# Shaping a nanobody against the KH-like domain of Der

The target, the KH-like domain of the GTPase Der from *Rhodopirellula baltica*: SRVSTGELNRILRAAIEQHPPAMYQGRRPKIFYATQVSTEPPTVVVMCSDPKALTHDYQRYLIGWMRDHLPFGEVPIKLYMQQRS

The starting nanobody: QVQLVESGGGLVQAGGSLRLSCAASGFTSRIINMAWFRRAPGKEREFVAAINWSRGDTFYTDSVKGRFTISRDHAKNTVSLQMNSLRPEDTAVYYCAALTITTRGGKFSFKTYWGQGTRVTVSA

The predicted pose of the binder on its target:
């Protein structure tokens, strides 16, 4: 399945508002926007300030949130974190 | 040689409009999306708007929704940002960015490219 960029970002923003990522080296990492790059499997890239600050546990939280709120079904969801620079 | 070149910045009074343009050239990898970021004096760079390159669907930061419109033109290989109802807090250097993808062995590899920026000043 494919979702629009707007819907994807609305759902991910809700996840971040519910549980923001933790501070990393004195700063809170920023998540700028996300886009879906593939449908088989559903694959999302997230543009952020510091991929290292977005831990595997936080990424697992985001994947769970996407599974619960987006029409990706029961297939694996791939998530990539990309620094904007 | 990959190149992103912004243009269209300038000085404008509050309530006015500007249209920014970004010409993309030299890309050998597939462009997924293009985006505008901005950096105000003394602040960190922030996201403004993004557009999926092939599909055209968009996403905006809340502070610009309803005032800014991002668009793309495949024939000219450009992305544009129409900025209406400008406010002094929109004053910043605006940067064009492109996200590219390649696939190797079933794994995605991403790269981000940046322009040098165009200055927008909105006077009260």

The nanobody covers target strands bearing Phe32, Tyr33, Val37, Val45 and Tyr80, along with a helix and loops that supply Arg2, Arg13, Arg27 and Arg84. Every structure and outcome here comes from computer modelling of the interface, not from measurement.

Numbering is sequential along each chain, not by an antibody scheme. Swaps are always in the nanobody, and each design is built on and compared with the best so far, called the reference.

## 1. Isoleucine 32 to valine, asparagine 33 to aspartate

In CDR1, Ile32 rests on target Val37 and Asn33 hydrogen-bonds to target Tyr33. What do these swaps do?

Prediction: Computed binding goes up, and both are kept. The two positions retain their contacts, while Asp33 adds a hydrogen bond to target Thr35. Aspartate may suit these hydroxyl groups, though neither swap is tested alone.

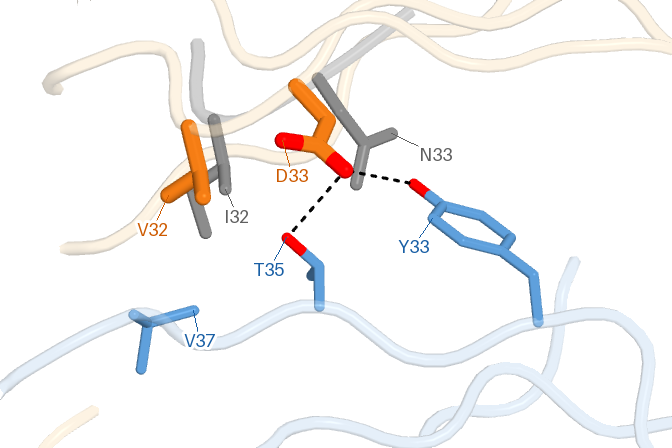
Isoleucine 32 to valine and asparagine 33 to aspartate, old side chains gray and new orange, with target Tyr33, Thr35 and Val37 in blue. The close-ups each come from a single predicted structure, whose polar contacts are dashed; the text counts only contacts that most of the models share.

## 2. Phenylalanine 108 to tyrosine

Phe108 in CDR3 lies against target Ser38, Thr43 and Tyr80. Does a hydroxyl matter?

Prediction: It is predicted to improve binding slightly and is carried forward. Tyr108 also reaches target Val37 and hydrogen-bonds to target Ser38, with a backbone hydrogen bond to target Tyr80. The hydroxyl probably suits this partly polar patch.

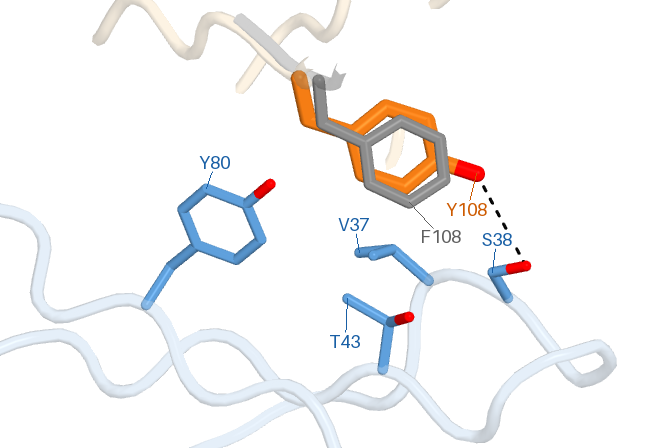
Phenylalanine 108 to tyrosine, with target Val37, Ser38, Thr43 and Tyr80.

## 3. Isoleucine 101 to valine, serine 109 to threonine

In CDR3, Ile101 touches target Val37, while Ser109 has no lasting partner. What follows from two conservative swaps?

Prediction: Computed binding holds level, so the reference stays. Val101 only grazes target Val37, and Thr109 finds no steady contact.

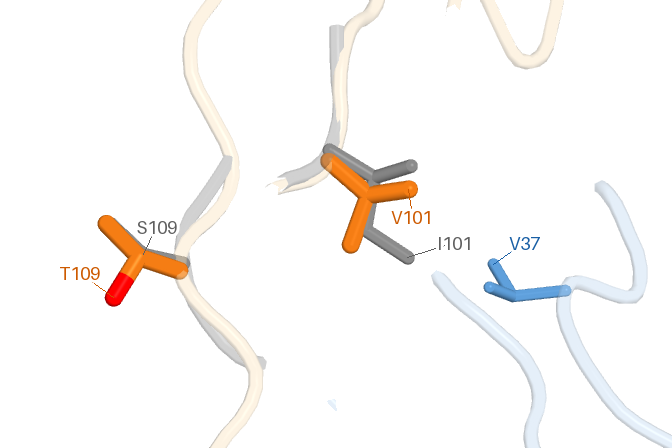
Isoleucine 101 to valine and serine 109 to threonine, with target Val37.

## 4. Aspartate 33 to isoleucine, asparagine 52 to serine

In the reference, Asp33 hydrogen-bonds to target Tyr33 and forms a salt bridge with target Arg84. Asn52 in CDR2 brushes target Thr5 and Thr35. How do their replacements fare?

Prediction: The pair is predicted to impair binding and is dropped. Ile33 sits against target Tyr33 and Thr35, and Ser52 skims target Thr5. Losing aspartate's polar bonds is a plausible cause, although Ser52 may contribute.

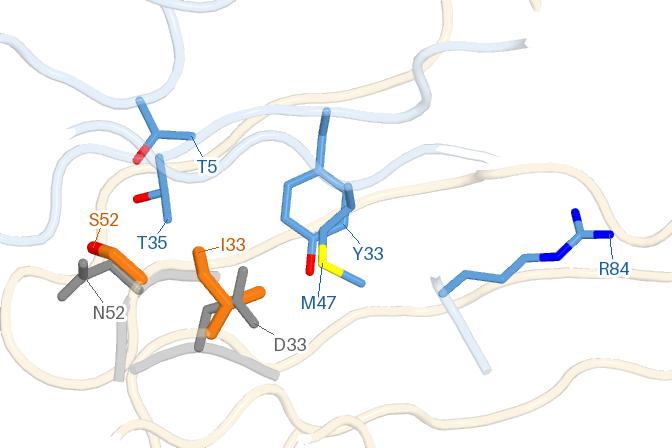
Aspartate 33 to isoleucine and asparagine 52 to serine, with target Thr5, Tyr33, Thr35 and Arg84.

## 5. Aspartate 33 to glutamate, tyrosine 108 to asparagine

Asp33 links target Tyr33 and Arg84, while Tyr108 covers target Val37, Ser38, Thr43 and Tyr80. What if the acid lengthens and the ring goes?

Prediction: Computed binding hardly moves, and neither swap is kept. Glu33 preserves both links and touches target Thr35, but Asn108 makes little contact. New hydrogen bonds from CDR2 to the target backbone may offset the missing ring.

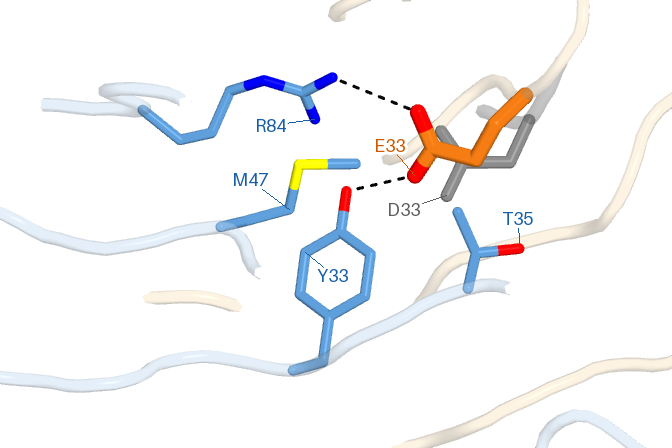
Aspartate 33 to glutamate, with target Tyr33, Thr35 and Arg84.

## 6. Lysine 111 to leucine

Lys111 in CDR3 only just reaches target Gln82. What does a hydrophobic side chain do here?

Prediction: Modelled binding is about the same, and the reference stands. Leu111 is equally peripheral, which probably explains the indifference.

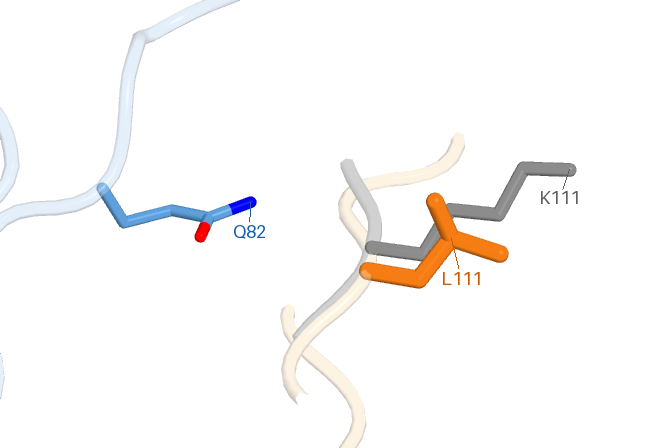
Lysine 111 to leucine, with target Gln82.

## 7. Leucine 99 to lysine, tyrosine 108 to histidine

Leu99 in CDR3 leans on target Met47, and Tyr108 spans the patch around target Ser38 and Tyr80. How are more polar residues received?

Prediction: Computed binding goes down sharply, and the design is discarded. No reliable pose emerges, so new contacts cannot be read. Burying lysine's charge against a hydrophobic surface may be costly, but the swaps cannot be separated.

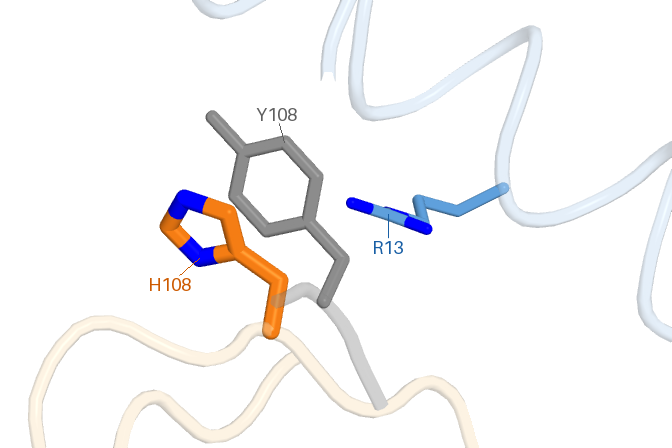
Tyrosine 108 to histidine, with the old binder overlaid on the new pose and target Arg13 drawn.

## 8. Arginine 55 to aspartate

Arg55 in CDR2 lies against target Arg2, positive beside positive. What does reversing its charge do?

Prediction: The swap is predicted to impair binding slightly and is left behind. Asp55 forms a salt bridge with target Arg2, but binder Asp57 loses a hydrogen bond to target Thr5. Two nearby acids may unsettle the loop.

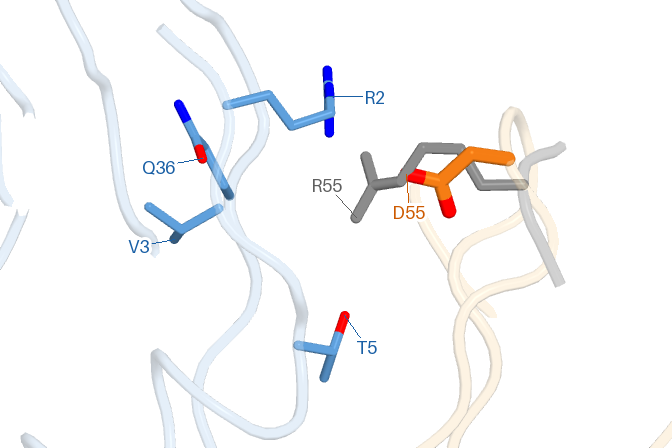
Arginine 55 to aspartate, with target Arg2 and Thr5.

## 9. Arginine 55 to alanine, serine 109 to threonine, threonine 112 to aspartate

Arg55 adjoins target Arg2, Ser109 lacks a steady contact, and Thr112 in CDR3 touches target Arg84. What happens when all three change?

Prediction: Computed binding goes up, making this the reference. Asp112 forms a salt bridge with target Arg84, Ala55 scarcely meets target Arg2, and Thr109 stays free. Binder Asn52 gains hydrogen bonds to target Thr35 and the Gln36 backbone. Added attraction and relieved repulsion may both help.

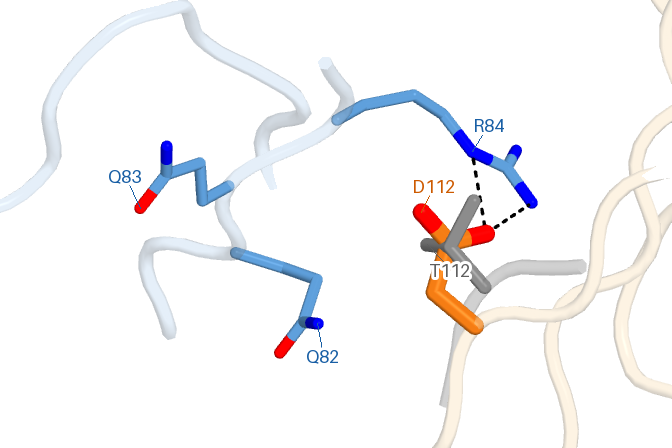
Threonine 112 to aspartate, with target Gln82, Gln83 and Arg84.

## 10. Isoleucine 101 to valine

Ile101 still rests on target Val37. How does valine fare alone in this reference?

Prediction: Computed binding goes up slightly, and valine is kept. It holds that contact, while binder Tyr108 also settles against target Val37. The swap was part of a neutral pair in design 3, so its small benefit may depend on context.

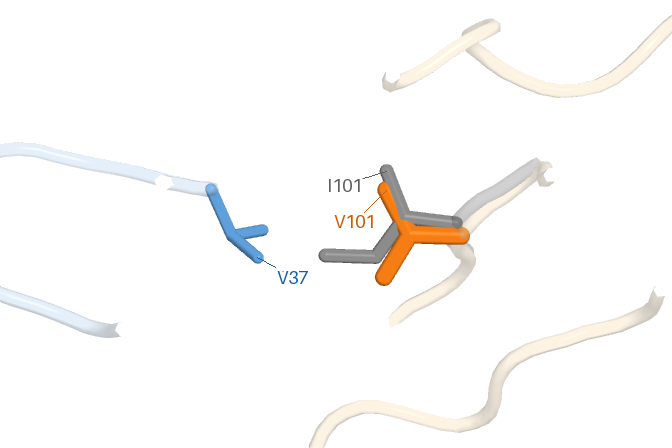
Isoleucine 101 to valine, with target Val37.

## 11. Arginine 30 to proline, alanine 55 to glycine

Arg30 in CDR1 hydrogen-bonds to the backbone of target Val37, and Ala55 now touches target Arg2. Do these contacts matter?

Prediction: Computed binding is essentially unchanged, and the reference remains. Pro30 loses its contact and Gly55 nearly does, suggesting that neither contact carries much weight.

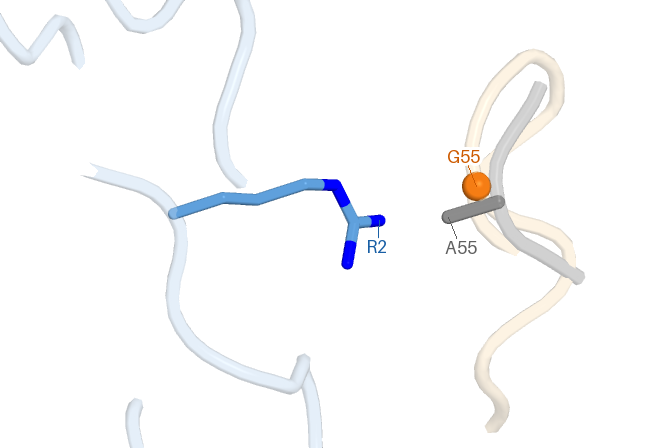
Alanine 55 to glycine, with target Arg2.

## 12. Lysine 107 to arginine, lysine 111 to asparagine

In CDR3, Lys107 skims target Tyr80, and Lys111 now has no stable partner. What comes of replacing them?

Prediction: No real shift in binding is predicted, so neither swap stays. Arg107 also skims target Tyr80 and Asn111 remains unengaged, as might be expected at the rim.

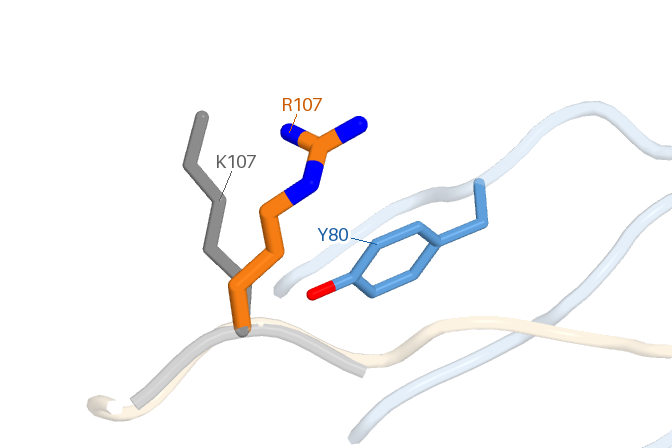
Lysine 107 to arginine, with target Tyr80.

## 13. Arginine 30 to tyrosine, leucine 99 to tryptophan

Arg30 bonds to the backbone of target Val37, while Leu99 now meets target Val45 and Gln82. What do aromatic rings bring?

Prediction: Computed binding goes down, and both are rejected. Tyr30 has no steady contact. Trp99 spreads over target Thr35, Val37, Val45 and Met47, but binder Asp33 loses hold of target Tyr33 and Arg84. The bulky indole may disrupt that polar network.

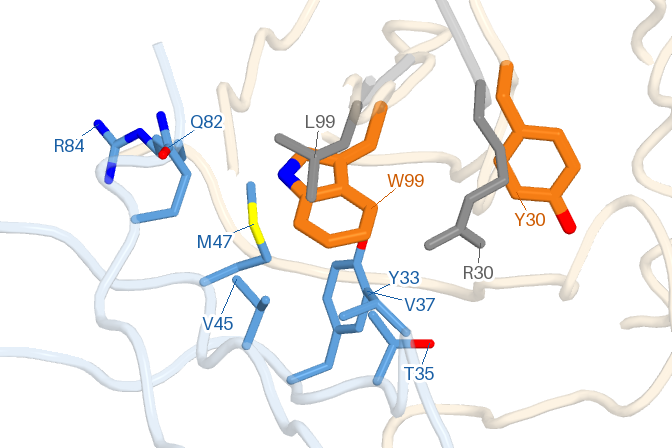
Arginine 30 to tyrosine and leucine 99 to tryptophan, with target Tyr33, Val37, Val45, Met47 and Arg84.

## 14. Alanine 50 to leucine

Ala50 in CDR2 sits against target Tyr33. What does a larger side chain do?

Prediction: Computed binding stays about level, and alanine remains. Leu50 additionally reaches target Thr5, but binder Asp33 loses its salt bridge with target Arg84, so gains and losses may cancel.

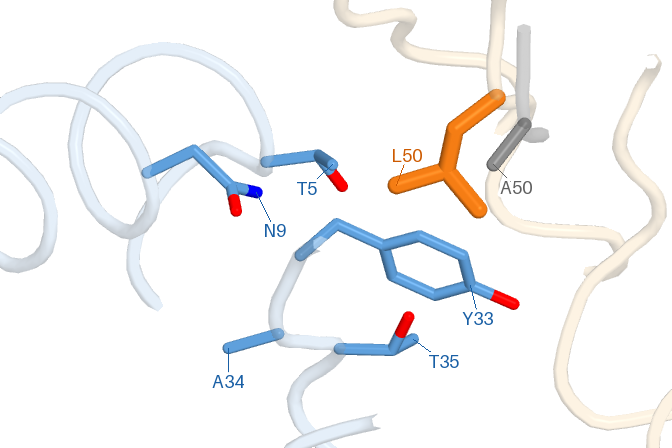
Alanine 50 to leucine, with target Thr5 and Tyr33.

## 15. Aspartate 33 to asparagine, alanine 55 to glycine, tyrosine 108 to proline

Asp33 engages target Tyr33, Thr35 and Arg84, Ala55 touches target Arg2, and Tyr108 covers the patch around target Ser38 and Tyr80. How does this combination fare?

Prediction: It is predicted to impair binding severely and is set aside. Asn33 loses the salt bridge, Gly55 disengages, and Pro108 touches only target Tyr80. Gly55 was tolerated in design 11, so the lost charge and proline's constrained backbone are likelier causes.

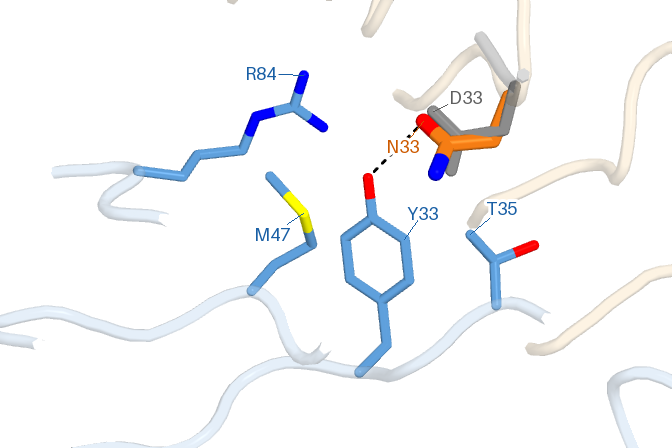
Aspartate 33 to asparagine, with target Tyr33, Thr35 and Arg84.

## Which design comes out best?

Design 10 has far better computed binding than the start, and a confidently predicted interface. Its new residues are Val32, Asp33, Ala55, Val101, Tyr108, Thr109 and Asp112.

Its sequence: QVQLVESGGGLVQAGGSLRLSCAASGFTSRIVDMAWFRRAPGKEREFVAAINWSAGDTFYTDSVKGRFTISRDHAKNTVSLQMNSLRPEDTAVYYCAALTVTTRGGKYTFKDYWGQGTRVTVSA

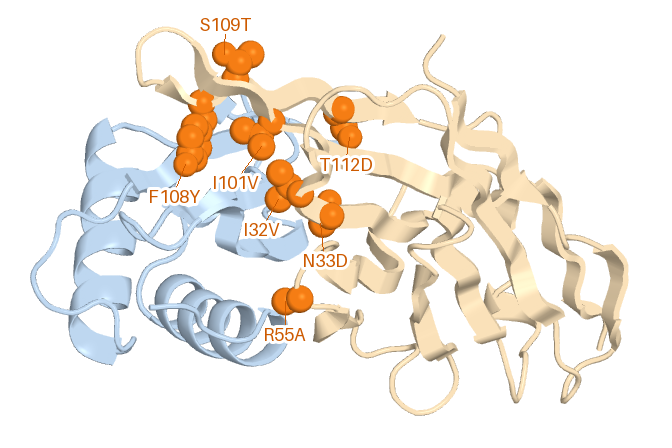
The final complex, target pale blue and binder pale orange, with side chains that differ from the start as orange spheres.

## What does this target want from a binder?

The predictions favor acids at binder positions 33 and 112, both facing target Arg84, and a small neutral residue at 55 beside target Arg2, though each arrived alongside other swaps.

They also favor hydrophobic cover for the strands. Binder Phe37 and Phe47 meet target Phe32 and Tyr33, while binder Val32, Leu99, Val101 and Phe110 cover the area around target Val37 and Val45. Tyrosine has a slight edge over phenylalanine at binder position 108, although asparagine is tolerated there alongside Glu33.

The binder residues to avoid are those implicated in designs with weaker predicted binding: lysine or tryptophan at 99, an uncharged residue at 33 and proline at 108, all inferred from combined swaps, and, more mildly, aspartate at 55.